# Tuning a minibinder against a DUF4920 protein

The surface covered by the binder spanned several strands, neighboring loops and a helical stretch of a DUF4920 domain-containing protein from Bacteroidota. It mixed aromatic side chains with acidic and basic ones.

Target sequence: MQINPNQKPIHKVKPLLHKIFYGEKISSDHAFPVEELKSKMGEKDELECKVSGVVDAVCQKKGCWMELKNEKGENLRVTFKDYEFFVPLDCKGKTAIVDGIAKVEVTSIQDLKEYAKDDGQSQEEINAIKEPLEELVFEAKGVILQ

Starting 86-residue minibinder: QVFTFRELYRLFRRLSPFQLRRFFRRESRRLDNPEARRRFNNALDYVLDLKESGKARSRIFRRAIRSFAKLMEKLRRKFGRRRRRQ

The two are predicted to dock like this:
Amino acid sequence: MQINPNQKPIHKVKPLLHKIFYGEKISSDHAFPVEELKSKMGEKDELECKVSGVVDAVCQKKGCWMELKNEKGENLRVTFKDYEFFVPLDCKGKTAIVDGIAKVEVTSIQDLKEYAKDDGQSQEEINAIKEPLEELVFEAKGVILQ
Amino acid sequence: QVFTFRELYRLFRRLSPFQLRRFFRRESRRLDNPEARRRFNNALDYVLDLKESGKARSRIFRRAIRSFAKLMEKLRRKFGRRRRRQ
Repeated sequence: MQINPNQKPIHKVKPLLHKIFYGEKISSDHAFPVEELKSKMGEKDELECKVSGVVDAVCQKKGCWMELKNEKGENLRVTFKDYEFFVPLDCKGKTAIVDGIAKVEVTSIQDLKEYAKDDGQSQEEINAIKEPLEELVFEAKGVILQ
Repeated sequence: QVFTFRELYRLFRRLSPFQLRRFFRRESRRLDNPEARRRFNNALDYVLDLKESGKARSRIFRRAIRSFAKLMEKLRRKFGRRRRRQ
């Protein structure tokens, strides 16, 4: 019997390192990469889903937000439902699975102008606001870190 | 007392973190539930973290304040002090 030189090691099993759960306990089933979120949203303004990605940033004060790296666009900002739980300050680089709601928030031109006025921006800056702002965000009820 | 997003945004922009903690400590005591007070203070700390890190004019800061406002309304509706209980 001869060893196949192309055979991968039979013990390529992730160690008995456990997934760490934050918030509600969730499964990893049916999670999709953050790069697919915008297409999965389509024209919807909310989508219940699970998203996977690498933590690229985390709040260094209390872990109250994190960002998942998105190779196709802006990082996904993740906050936690009702601020009931946070993530560790040192979770950058870990793989996260977040379960919750992706949302498109729209800020109207009128509201943007009011915010700009409140910020002390000039009338010229305010008048330059011609389009509403749409932001894609994620509110997680549960997080797995690996 | 109901705070609009615009009122909260102005408060968070204009007051120091110390003044904000004092003001909202009073507001958190109006919640008749320890876990509600903890969540209220967690949300407050998030907004203050953004302010202290120089992000007080950012989209992230405005979003954090909007989320804080929604949470505050939810907690006050659910756990707002109505009667003293023994």

All structures and outcomes here were computed, not measured by experiment. Each trial made swaps in the binder and was compared with the parent, the best design up to that point.

## 1. R63H

R63H, in helix 4, outperformed the starting design in silico and became the parent. The start had no reliably predicted position on the target. With His63 the binder found one, hydrogen-bonding to target Glu105 and resting against that residue and Val137. A compact polar ring may have suited this spot better than a long arginine.

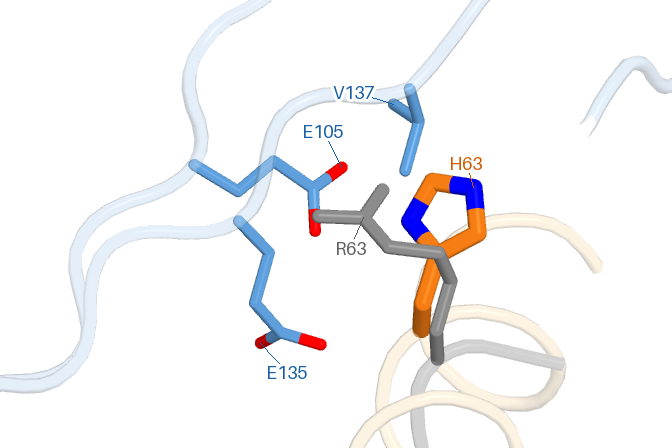
R63H is shown with target Glu105, Glu135 and Val137, the old side chain gray, the new one orange and target residues blue. Dashes in these pictures mark polar contacts in a single prediction; some don't hold up in repeat predictions, and the text doesn't count them.

## 2. E35K/R39L/S53E

These helix 3 swaps together outperformed the parent in silico and were kept. Lys35 formed a salt bridge to target Glu84, and Glu53 reached target Lys61; neither position had made steady contact before. Leu39 lay against Glu84, giving up arginine's salt bridges to target Asp82 and Glu84, while binder Arg38 lost a hydrogen bond to the Glu84 backbone. Better charge matching may have helped, but no swap could be credited alone.

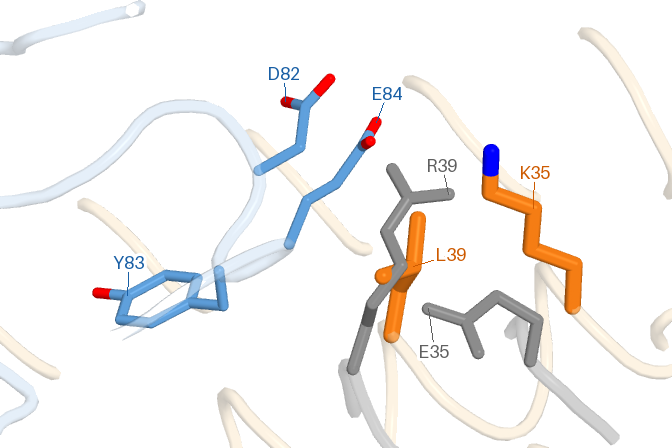
R39L and E35K appear beside target Asp82, Tyr83 and Glu84.

## 3. F5L

F5L, in helix 1, tied with the parent in silico and was not kept. Phe5 had leaned on target Tyr115, which the smaller leucine only grazed. That aromatic contact apparently contributed little.

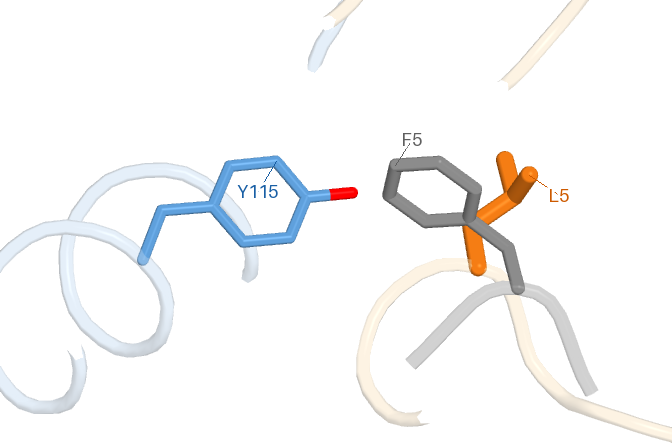
F5L is drawn with target Tyr115.

## 4. L71F/M72Y

In silico, this helix 4 pair outperformed the parent and replaced it. Phe71, like leucine, sat against target Asp82 and Tyr83, while neither residue at position 72 made steady contact. Binder Arg66 gained a hydrogen bond to target Tyr115, and binder Ser67 lost one to Tyr83. A ring could have fitted better beside Tyr83, though the swaps were not separated.

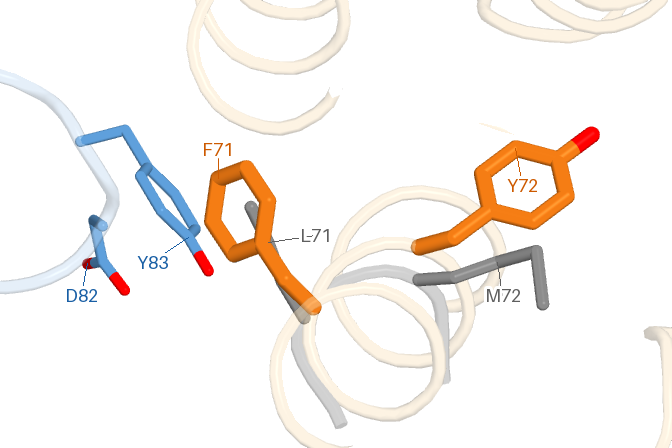
L71F and M72Y are shown with target Asp82 and Tyr83.

## 5. F71W

F71W underperformed in silico, so Phe71 stayed. Tryptophan met the same target residues, Asp82 and Tyr83. The contacts offered no explanation, although the larger ring may have fitted less comfortably.

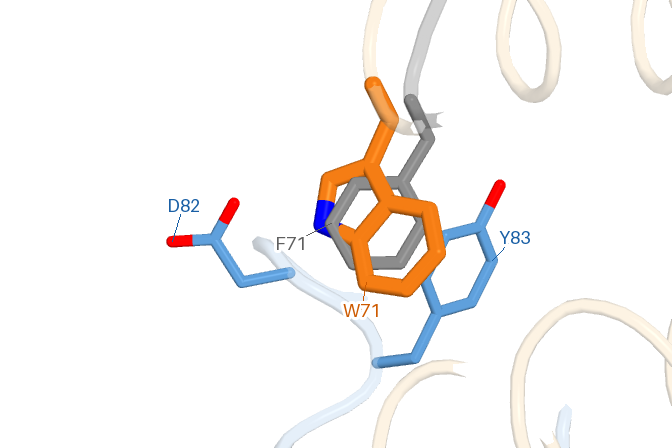
F71W sits beside target Asp82 and Tyr83.

## 6. L39A/R57Y/F68L

The combination underperformed in silico and was dropped. Ala39 lost leucine's contact with target Glu84, and Tyr57, in a loop, lost arginine's hydrogen bond to the backbone of target Asp119. Leu68 gave up a faint touch on target Tyr83. Any of these losses might have outweighed the new bonds from binder Arg13 and Arg62 to target Asp118 and Asp119, respectively.

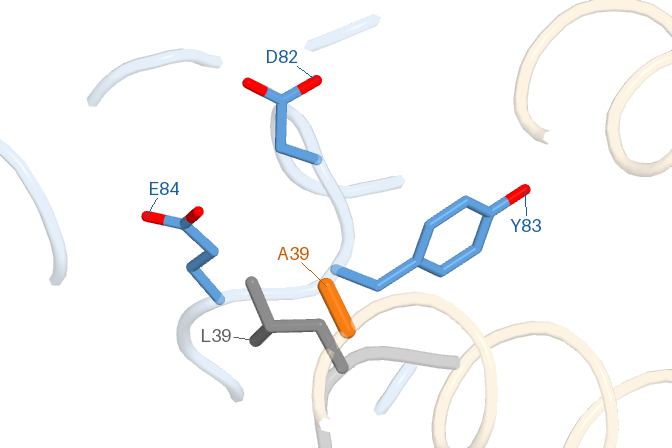
L39A is shown with target Asp82, Tyr83 and Glu84.

## 7. R13E/Y46F

R13E/Y46F came out level in silico, leaving the parent unchanged. In helix 3, Phe46 kept tyrosine's contacts with target Cys64, Trp65, Thr79 and Tyr83, suggesting that the hydroxyl was dispensable. In helix 1, Glu13 lost arginine's salt bridge to target Asp119, but binder Arg57 and Arg62 paired with it instead. Binder Arg66 lost its bridge to target Glu105.

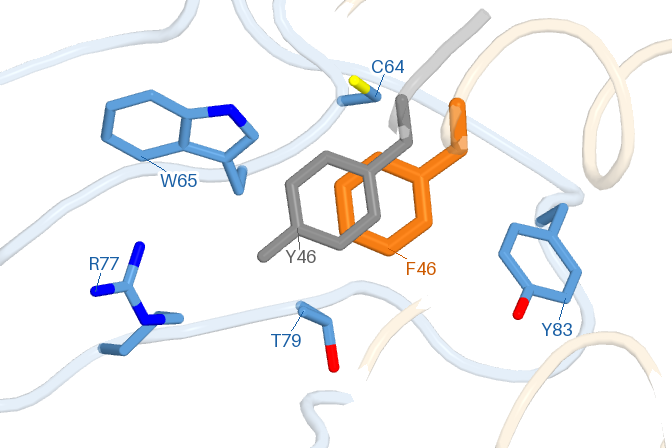
Y46F appears with target Cys64, Trp65, Arg77, Thr79 and Tyr83.

## 8. F68Y

With F68Y in helix 4, the design underperformed in silico and was discarded. Both rings only brushed target Tyr83, so the interface did not explain the loss. Perhaps the added hydroxyl disturbed the binder's own packing.

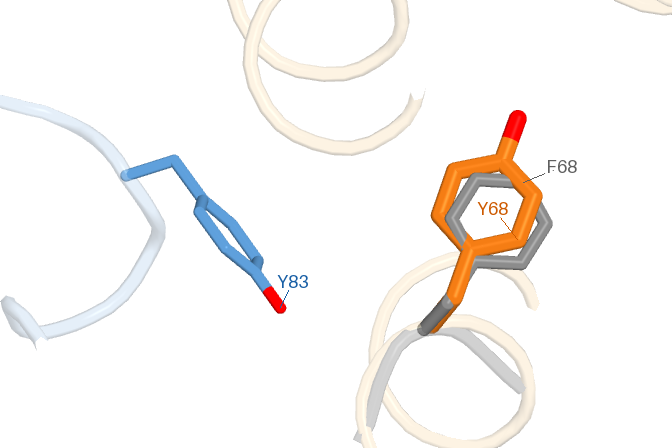
F68Y is drawn beside target Tyr83.

## 9. D49A

D49A, in helix 3, outperformed the parent in silico and was carried forward. Alanine still touched target Lys61 but could not make aspartate's salt bridge to it. Binder Arg10, Arg59 and Arg66 also lost bridges, to target Asp118, Glu74 and Glu105 respectively. These losses did not account for the gain; one possibility was that alanine stabilized the helix and spared the cost of stripping water from a charge.

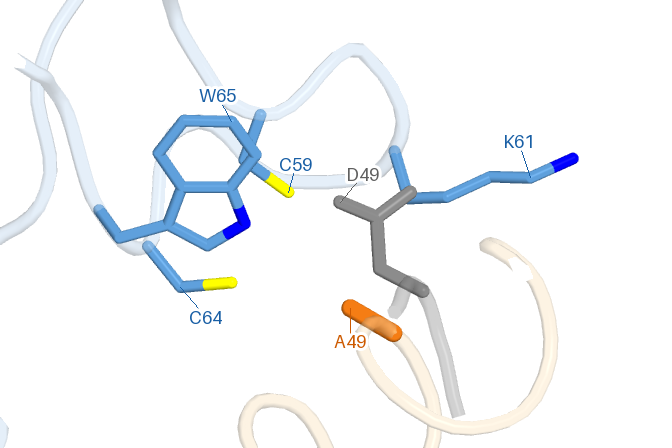
D49A is shown with target Cys59, Lys61, Cys64 and Trp65.

## 10. K35R/F68A/F71M

This trio underperformed by a wide margin in silico and was rejected. Arg35 preserved the salt bridge to target Glu84, and Ala68 still skimmed target Tyr83. Met71 kept Tyr83 but lost target Asp82. Binder Glu53 came away from target Trp65, while binder Ser67 regained its hydrogen bond to Tyr83. Removing both rings from helix 4 plausibly loosened the fit.

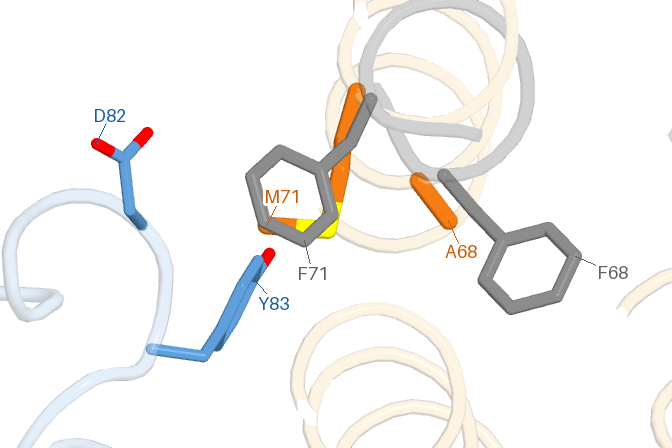
F71M and F68A appear with target Asp82 and Tyr83.

## 11. E53Q/F68K

E53Q/F68K also underperformed badly in silico, and the parent stood. Glu53 had lain against target Trp65 and hydrogen-bonded to it, whereas Gln53 only grazed it and target Cys59 and Gln60. Lys68 remained marginal to target Tyr83. The lost bond, a charge replacing a hydrophobic ring, or both could have been responsible.

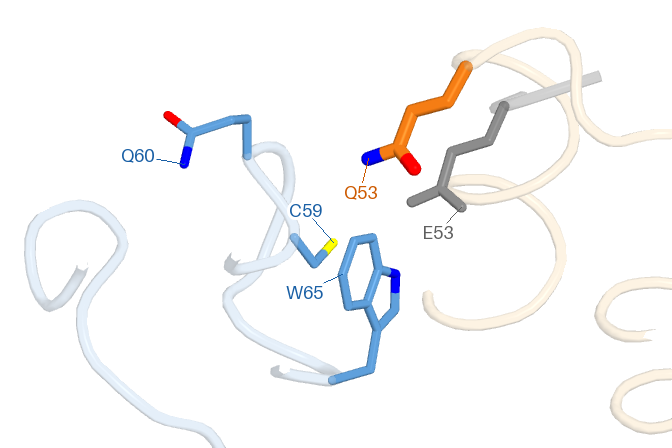
E53Q is shown with target Cys59, Gln60 and Trp65.

## 12. I60V

I60V, in helix 4, made no appreciable difference in silico and was not adopted. Valine rested on target Arg77 as isoleucine had, so the extra carbon seemed unnecessary.

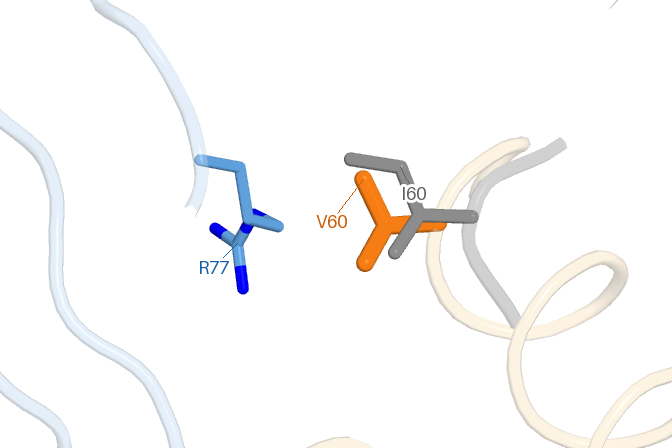
I60V sits beside target Arg77.

## 13. K35N

The K35N variant matched the parent in silico, and Lys35 remained. Asparagine lost the salt bridge to target Glu84, but binder Arg38 took it over, which probably compensated.

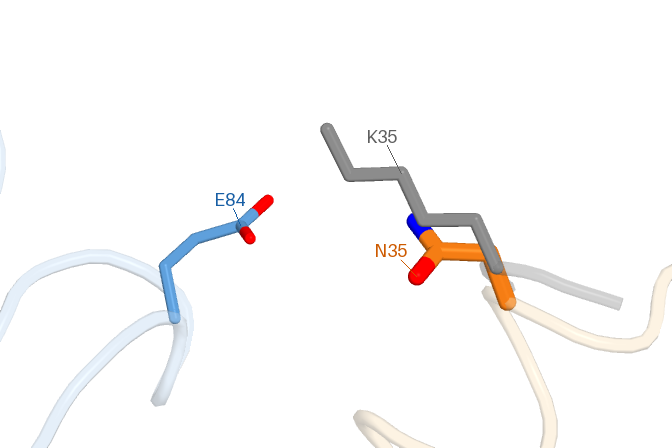
K35N is drawn with target Glu84.

## 14. R62K

R62K, in helix 4, performed on a par with the parent in silico and was set aside. Lysine kept arginine's contact with target Tyr115 and added a salt bridge to target Asp119. Either long, positive side chain appeared adequate.

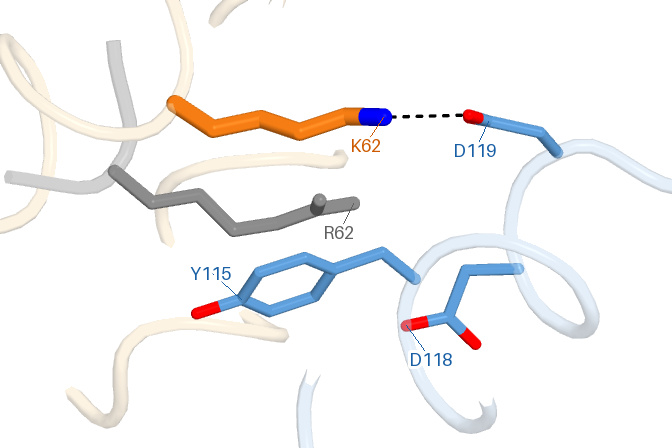
R62K is shown with target Tyr115, Asp118 and Asp119.

## 15. A43L/R62N

In silico, A43L/R62N underperformed severely and was abandoned. Leu43, in helix 3, touched target Tyr83 as alanine had, but binder Tyr46 lost contact with that ring, suggesting crowding. The shorter Asn62 no longer reached target Tyr115. Either change could have done the harm, despite binder Arg10 regaining its bridge to target Asp118.

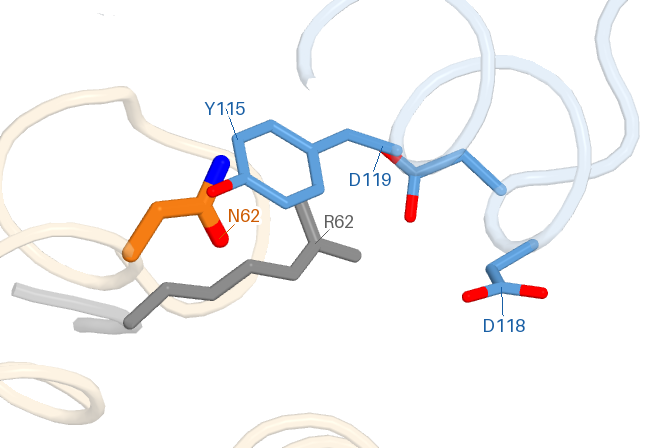
R62N appears with target Tyr115, Asp118 and Asp119.

## 16. R6E/R57T/F71D

These swaps underperformed heavily in silico and were not kept. The binder no longer had a dependable predicted placement. In the parent, Arg6 of helix 1 had paired with target Glu114, Arg57 had hydrogen-bonded to the target Asp119 backbone, and Phe71 had covered target Asp82 and Tyr83. Putting acids beside acids probably hurt, though no swap was isolated.

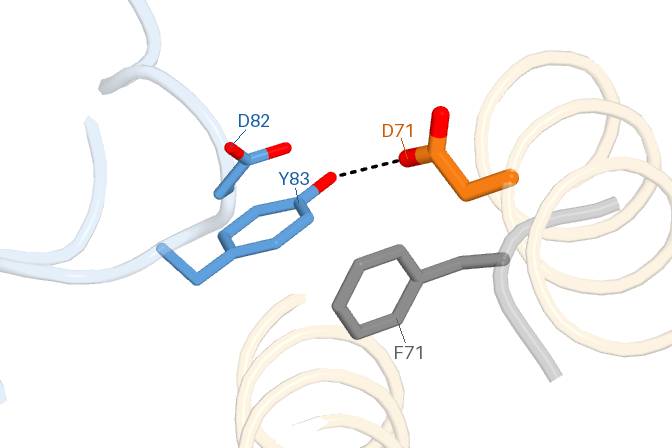
F71D is shown with target Asp82 and Tyr83.

## 17. N42D

N42D alone, in helix 3, drastically underperformed in silico and was rejected. The model could no longer place the binder with confidence. Asn42 had hydrogen-bonded to the backbone of target Tyr83 and lain against target Phe86. Aspartate is similar in size but lacks the amide donor, so it probably broke that bond while bringing negative charge to an acidic loop.

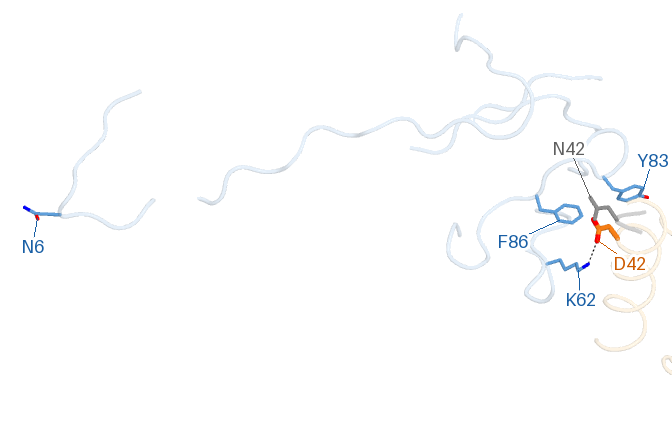
N42D is drawn with target Asn6, Lys62, Tyr83 and Phe86.

## 18. S67D

S67D, in helix 4, outperformed the parent in silico and was retained. Serine had lightly touched target Tyr83. Aspartate sat near the similarly charged target Glu105, and binder His63 lost its hydrogen bond to that glutamate. Both changes looked unfavorable, leaving the gain unexplained.

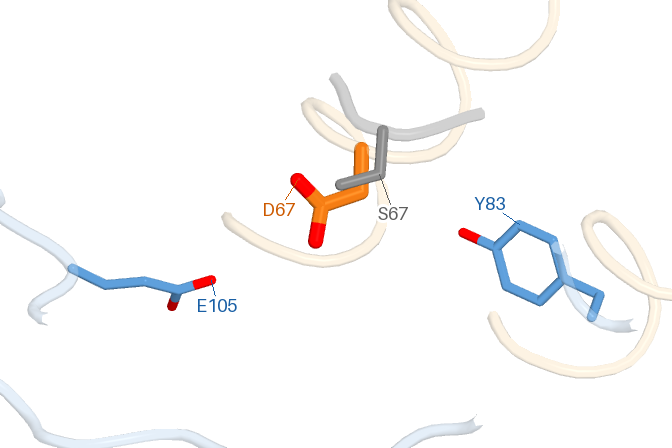
S67D is shown with target Tyr83 and Glu105.

## What the target wants from a binder

The best design carried E35K/R39L/D49A/S53E/R63H/S67D/L71F/M72Y. It far outperformed the start in silico and had a confidently predicted interface.

Final sequence: QVFTFRELYRLFRRLSPFQLRRFFRRESRRLDNPKARRLFNNALDYVLALKEEGKARSRIFRHAIRDFAKFYEKLRRKFGRRRRRQ

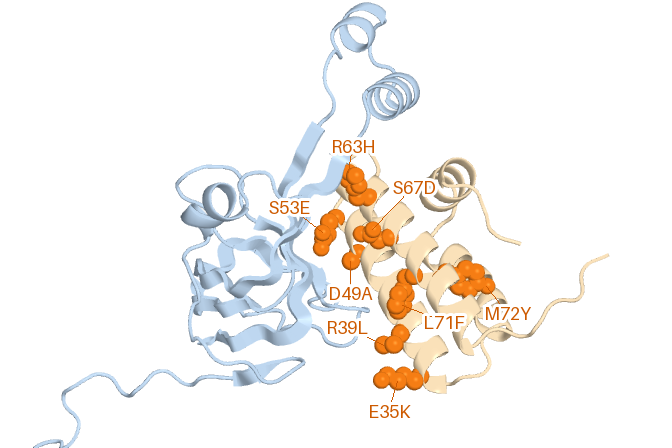
The final complex has the target in pale blue, the binder in pale orange and side chains that differ from the start as orange spheres.

Binder helices 3 and 4 carried most of the interface, converging on target Tyr83. There the predictions favored the amide of Asn42, a phenyl ring at 46 with or without its hydroxyl, and Phe71 over tryptophan. Small Ala43 and the peripheral Phe68 appeared worth preserving. Along the rest of helix 3, they favored alanine at 49 and, on evidence from combined swaps, Leu39 and Glu53, the latter bonded to target Trp65.

On the target's strands, the predictions favored binder His63, finally hydrogen-bonded to target Thr107, with Asp67 nearby and isoleucine or valine at 60. Complementary charges surrounded these contacts: binder Asp45 and Glu52 met target Lys62 and Lys61, while binder Lys35, Arg59, Arg62 and Lys74 met target Glu84, Glu135, Asp119 and Asp82, respectively. Lysine also served at 62, and individual salt bridges were often expendable.

The predictions argued most clearly against aspartate at 42, tryptophan at 71 and tyrosine at 68. Less certainly, because the swaps came in groups, they discouraged adding bulk at 43, shortening 62, or replacing Arg6, Arg57 and Phe71 with acidic or short side chains beside the target's acidic patches.